The starting design is an 86-residue minibinder that lays its first helix across a PRD domain-containing protein from Bacillaceae, with its third helix adding contacts alongside. Every structure and outcome here is computed, and none comes from a binding measurement.

Target sequence: MVQGPFTVQKALNNNVVIAQSDHNQEVIFIGKGIGFGMKNGDYFESTTYDKVYSLVDEQEQEKYIRLVTKETEETLLIIHESIEKIHEVIGFQLGEQLHFALTQHLALALQRTRDRTEIQNPFLTETKWLYYDTYQIAESVVAFIHDKTGLRLPGAEVGFITLHIQSAIRDSHSSLNKESDLLVRCVRYIEEKAEVKLSHDLVSFRRLIHHIKQIMKEPVNDEGSKFNEEVILMLKENNPLCYNISRNLVRMIEKSARVSLGSSEVIHLMIYVQTVLDKQNKT

Starting binder: MLEELMRLYMKISNQRPEDLKDFPKDFEFEVDDGEVRVKVRIKGGKVRVEIENLDNLSPEDREDLIDYVEDLLEGISIGLKQVRGL

Modelled complex:
Amino acid sequence: MVQGPFTVQKALNNNVVIAQSDHNQEVIFIGKGIGFGMKNGDYFESTTYDKVYSLVDEQEQEKYIRLVTKETEETLLIIHESIEKIHEVIGFQLGEQLHFALTQHLALALQRTRDRTEIQNPFLTETKWLYYDTYQIAESVVAFIHDKTGLRLPGAEVGFITLHIQSAIRDSHSSLNKESDLLVRCVRYIEEKAEVKLSHDLVSFRRLIHHIKQIMKEPVNDEGSKFNEEVILMLKENNPLCYNISRNLVRMIEKSARVSLGSSEVIHLMIYVQTVLDKQNKT
Amino acid sequence: MLEELMRLYMKISNQRPEDLKDFPKDFEFEVDDGEVRVKVRIKGGKVRVEIENLDNLSPEDREDLIDYVEDLLEGISIGLKQVRGL
Repeated sequence: MVQGPFTVQKALNNNVVIAQSDHNQEVIFIGKGIGFGMKNGDYFESTTYDKVYSLVDEQEQEKYIRLVTKETEETLLIIHESIEKIHEVIGFQLGEQLHFALTQHLALALQRTRDRTEIQNPFLTETKWLYYDTYQIAESVVAFIHDKTGLRLPGAEVGFITLHIQSAIRDSHSSLNKESDLLVRCVRYIEEKAEVKLSHDLVSFRRLIHHIKQIMKEPVNDEGSKFNEEVILMLKENNPLCYNISRNLVRMIEKSARVSLGSSEVIHLMIYVQTVLDKQNKT
Repeated sequence: MLEELMRLYMKISNQRPEDLKDFPKDFEFEVDDGEVRVKVRIKGGKVRVEIENLDNLSPEDREDLIDYVEDLLEGISIGLKQVRGL
């Protein structure tokens, strides 16, 4: 948290001011019109800005100053507004390092798009389905930027924006390393055993992924009931392949998450797996 | 491991071209889940992977890990070539 009073060191443009706090901490304020008429030594009130960066690392300070100096104030304002839209959706503010990283990425992505220099993202497909909700946030940001600039950031950039936002969300949630690896292994297992390729665009696929995530987040180990046993028997008789796949998926999840799951989970997975498989290879 | 490689690509894409000359010359990371340790080193545009305690895994889990590492290494190689020289 950065507190005033602040003394202006430099107005980089009408919307960006470099100032110094009472503690000799350099901060960067961003806000529409806040730099107009500001001179070195002027008093600056902390309530007149939209965002502040406190530059705690000299190397990061130099990188940020280069970023702000090389970009137009219109571009910086659009980036700021884009990040504010993200804050509105996720319900909290990004930490300073993540805010800076995302600001720099958006500036570079815009520059690459203007120059028609595209960058590859080999994890775009996985990012899209692993972090579906966050990917939707990133697409809304791309739509906003397109509306303001006429530039449409390509899918590779949307994927990287997703990862930046996801980093901030991760600080609020459990570890994602085991989850992501397990999900990819589960999808691959289904594809291998059923000899199909799953379409990631289908609602049935997203429901399956969401369900596996919920199992990991809130594992339930209940005893089988007579109702569950009768349902499992019916499902097994109607689709033994789906039963075998789903039972093995439960075992994979139990091993990876080091949890024990009940028979109701086999039933739930069978429903999702059967639905996903029924949607493949059909008109 | 997948997220660490995704974060590596994110960091590479977030570099100005003039800063990429030596990046990721000295990058290293490792993942240790208590059973297996995977170290990935990127130096001078070359990727090296070291896997310790691989024998702790079942044959199936070992094969799965190797497949994931191979896929991720290919993706890293493509990304580095693209960012470095296009």

Along helix 1, the binder's L2, L5, M6, Y9 and M10 cover a hydrophobic patch around the target's F123, F160 and L163. Hydrogen bonds hold both ends of this helix, one at target D181 and the other near target H105 and R112. From helix 3, binder Y68 reaches target R185, and binder Q82 reaches target Q120.

Round 1 changes M to K at position 6 and V to M at position 83, and predicted binding is weaker than for the parent, the best design so far. Binder M6 rests against target F123 and L163, while binder V83 has no lasting contact. The variant cannot be placed reliably, but a charge in that greasy patch is a plausible problem.

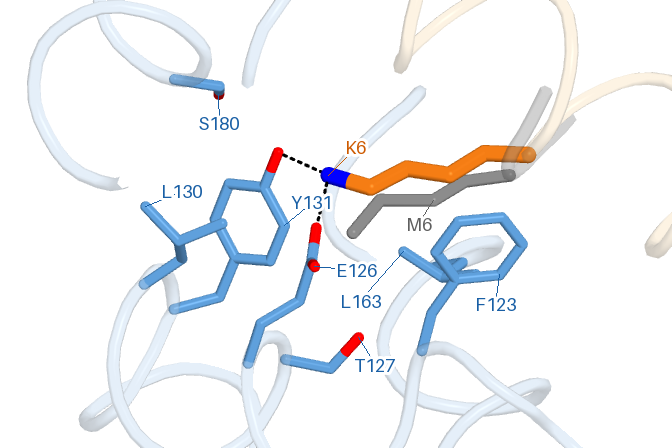
M to K at position 6 near target F123 and L163, with the old side chain gray, the new one orange and target residues blue. Only one of the repeated predictions is pictured each time, with dashes for its possible hydrogen bonds; a bond that most other predictions lack is treated as absent in the text.

Round 2 substitutes M to F at position 10 and Y to F at position 68, and predicted affinity decreases. Again no dependable pose emerges. A rigid ring may fit poorly where flexible binder M10 meets target L163 and H164, and binder F68 lacks the hydroxyl that bonds to target D181's backbone.

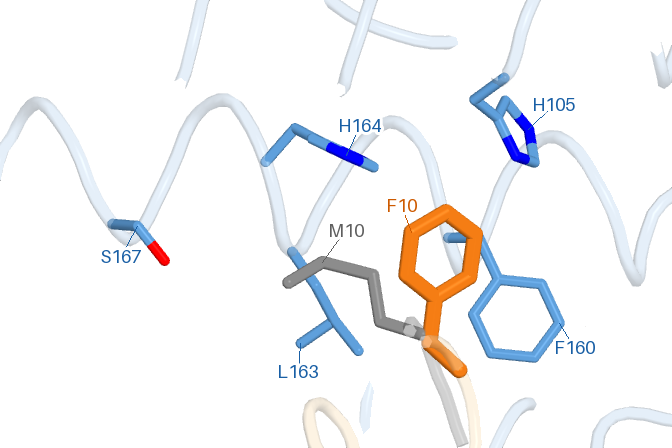
M to F at position 10, with target F160, L163 and H164.

In round 3, N to Q at position 14 and E to L at position 18 are predicted to destabilize the complex. Binder N14 hydrogen bonds with target A101, Q104 and H105, and binder E18 pairs with target K70. Lengthening the amide or removing the charge could disrupt these links, though the variant's placement is uncertain.

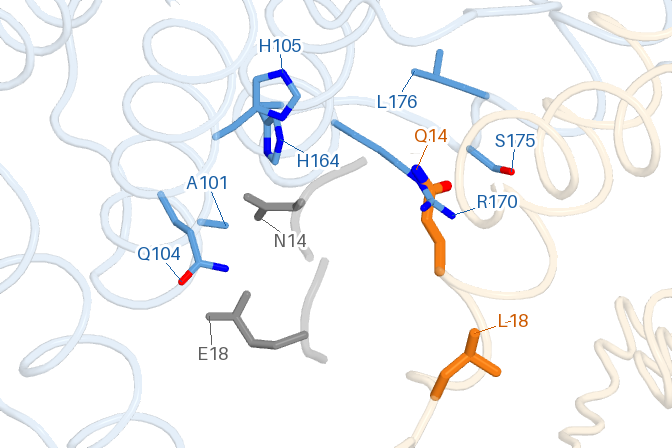
N to Q at position 14 and E to L at position 18, overlaid on the parent's pose, with target A101, Q104 and H105.

Round 4 tries M to K at position 1, with a negative predicted effect. Binder M1 has a backbone hydrogen bond to target D181, which lysine could also make. With no trustworthy pose for the variant, the contacts leave this unexplained.

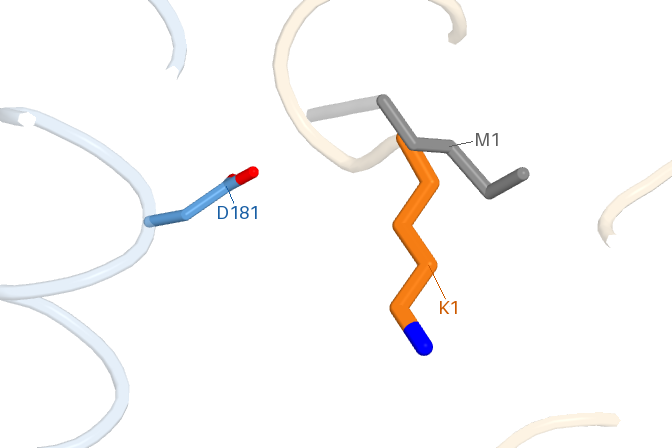
M to K at position 1, beside target D181.

Round 5 changes N to S at position 14, and predicted binding is far stronger. At the end of helix 1, serine keeps a backbone hydrogen bond with target Q104 and trades bonds to the backbone of target A101 and H105 for one to the H105 side chain. A shorter polar group seems to suit this spot. Elsewhere, binder D33 and Y68 gain hydrogen bonds to target R258 and D181, respectively. This variant becomes the parent.

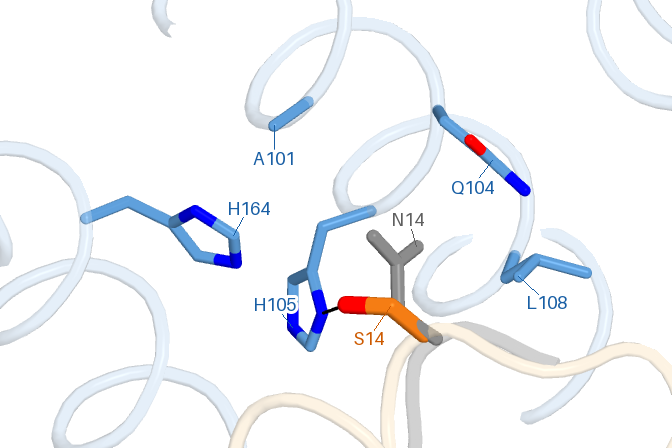
N to S at position 14, with target A101, Q104 and H105.

Round 6 combines D to E at position 67 with L to A at position 72, and predicted affinity falls. Both lie on helix 3, where neither acid makes much contact. Binder L72 leans on target F123, which alanine hardly reaches, so lost hydrophobic packing is the likelier cause.

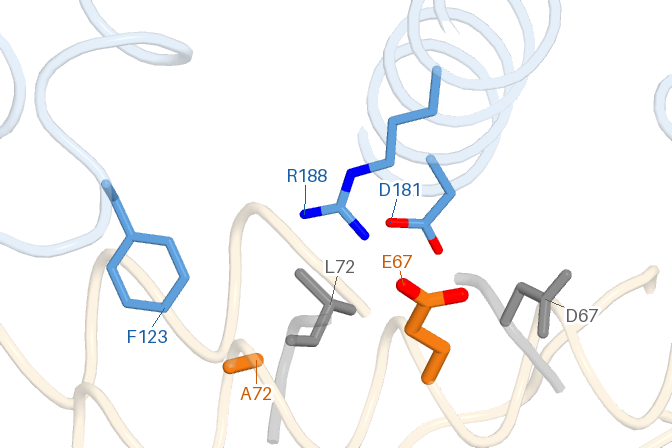
L to A at position 72 and D to E at position 67, with target F123 and R188.

In round 7, D to E at position 33 and E to L at position 35 leave predicted binding about the same. This binder loop gives up its bond to target R258 and a glancing contact with target K255, suggesting that neither matters much. The parent stays.

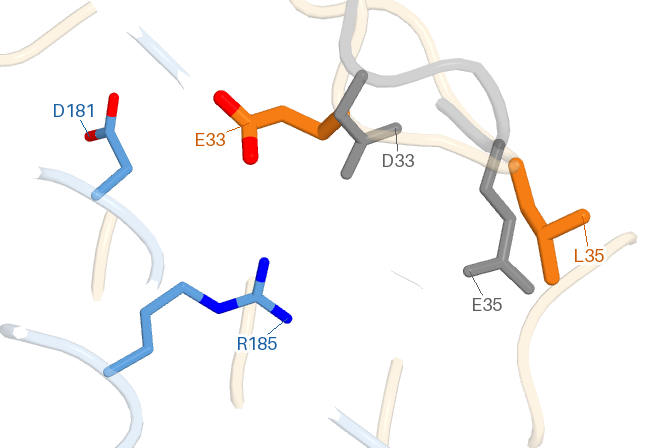
D to E at position 33 and E to L at position 35, with the parent overlaid on the new pose and target D181 and R185 drawn.

Round 8 pairs S to A at position 13 with L to F at position 72 and is predicted to stabilize the complex. Binder A13 loses serine's hydrogen bond to target H105 but keeps the contacts with target R112 and F160, and binder M10 now also meets that phenylalanine. Binder F72 sets an aromatic ring against target F123. Either substitution could improve hydrophobic packing, and both carry forward.

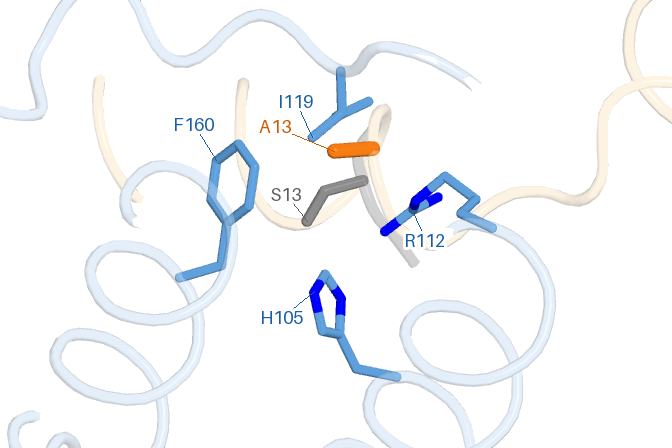
S to A at position 13, with target H105, R112 and F160.

Round 9 introduces E to T at position 3, R to F at position 7 and D to E at position 19, and predicted binding is far weaker. Binder T3 bonds to target D181, binder F7 covers target L163, Q166 and S167, and binder E19 makes no stable contact. However, the pose shifts, and binder A13 and R16 lose their links to target R112 and E71. Gains at one end of helix 1 may come at the other end's expense.

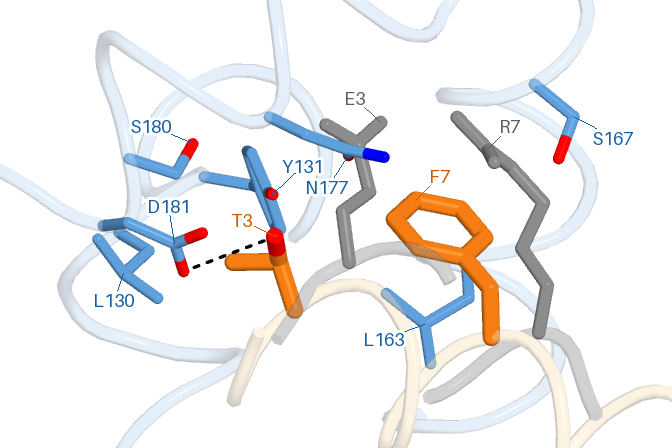
E to T at position 3 and R to F at position 7, with target L163, S167 and D181.

Round 10 takes R to F at position 7, Q to L at position 15 and D to E at position 19, and predicted affinity increases. Where binder R7 only grazes target S167, phenylalanine lies against target L163, Q166, S167 and R170. Binder positions 15 and 19 make little or no contact, so the ring is the likeliest contributor, though it is not tested alone. All three are kept. The contrast with round 9 casts suspicion on threonine in that combination.

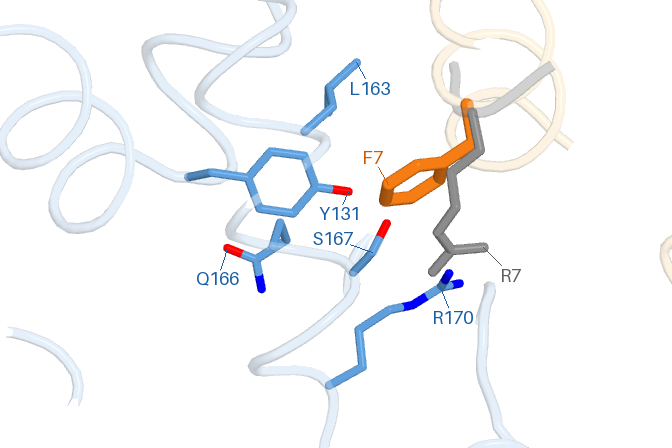
R to F at position 7, with target L163, Q166, S167 and R170.

In round 11, R to T at position 16 and G to L at position 79 have a positive predicted effect. Binder R16, in a loop, pairs with target E71 but also sits near the positive target K70. Threonine removes both the attraction and the repulsion. Binder L79 only brushes target I119, though leucine may steady helix 3 better than glycine. Binder S14 also gains a hydrogen bond to target H164. Both substitutions join the parent.

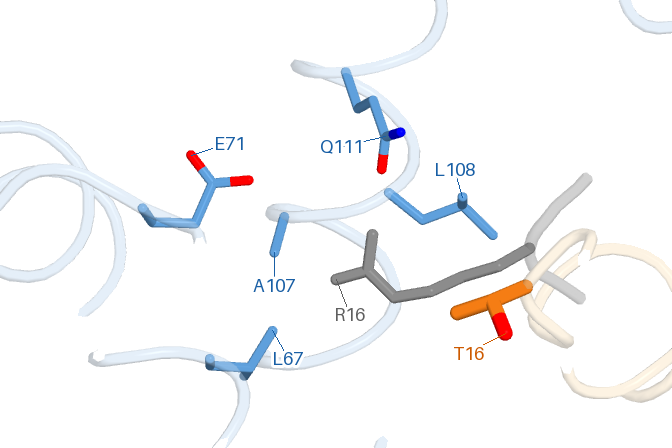
R to T at position 16, with target E71 and L108.

Round 12 tests E to T at position 3 with G to K at position 75, and predicted binding weakens. Binder E3 hydrogen bonds to target Y131 and forms a salt bridge with target R170, whereas threonine turns to target N177, S180 and D181. Binder K75 brings a long, charged side chain against the nonpolar target P122. Either change could be costly.

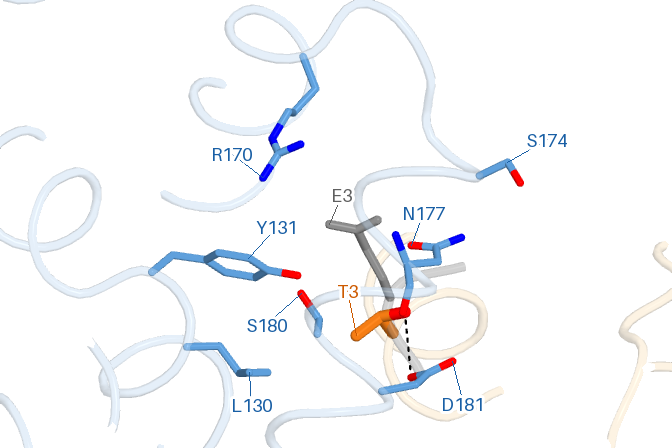
E to T at position 3, with target Y131, R170, N177 and D181.

Round 13 makes A to R at position 13 and D to N at position 64, and predicted affinity is essentially unchanged. Binder R13 adds packing on target I119 but approaches the like charge of target R112. Binder N64 swaps salt bridges with target R185 and R188 for a hydrogen bond to the latter. Gains and losses may cancel, and neither substitution is kept.

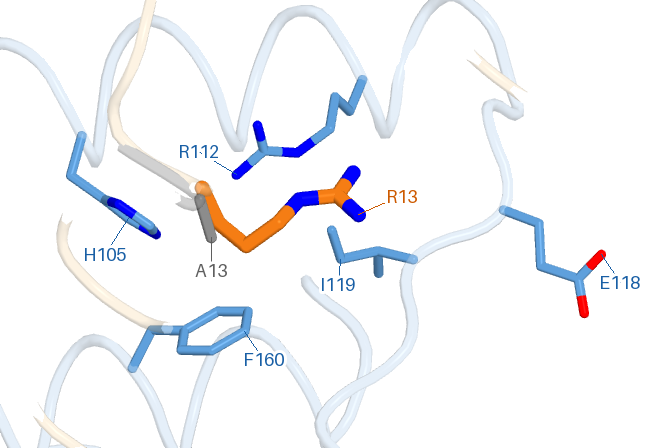
A to R at position 13, with target R112, I119 and F160.

Round 14 tries E to T at position 3 alone, and the predicted effect is neutral. Hydrogen bonds to target N177 and D181 apparently compensate for leaving target Y131 and R170, and the parent stays. This points to binder K75 as the liability in round 12, at least alongside threonine, and suggests that round 9's large loss depends on the surrounding sequence.

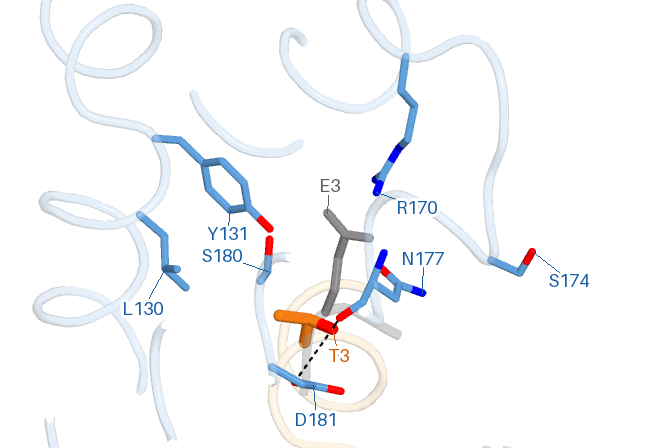
E to T at position 3, with target Y131, R170, N177, S180 and D181.

The best design overall comes from round 11, with far stronger predicted binding than the start. Its new residues are F7, A13, S14, L15, T16, E19, F72 and L79.

Final binder: MLEELMFLYMKIASLTPEELKDFPKDFEFEVDDGEVRVKVRIKGGKVRVEIENLDNLSPEDREDLIDYVEDFLEGISILLKQVRGL

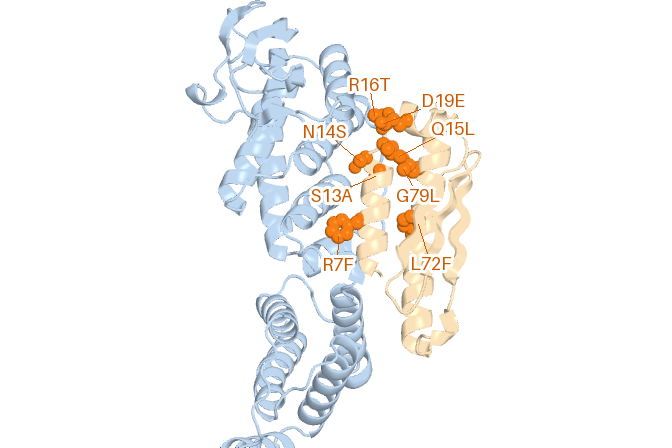
The whole final complex, with the target pale blue, the binder pale orange and side chains that differ from the start as orange spheres.

For this target, the predictions favor a hydrophobic face on helix 1, with binder L2, M6, F7, Y9, M10 and A13 covering the surface around target F123, F160 and L163, helped by a large nonpolar residue at binder position 72. The clearest single preference is a small hydrogen-bonding side chain at binder position 14, beside target H105 and H164. At the rim, binder E3 and E4 meet target R170, and binder D61, D64 and D67 meet target R185 and R188, although positions 3 and 64 can accept neutral polar residues in some settings. The predictions disfavor lysine at binder position 1. Less certainly, because they appear only in combinations, they also disfavor lysine at 6 or 75, phenylalanine at 10, glutamine at 14 and alanine at 72.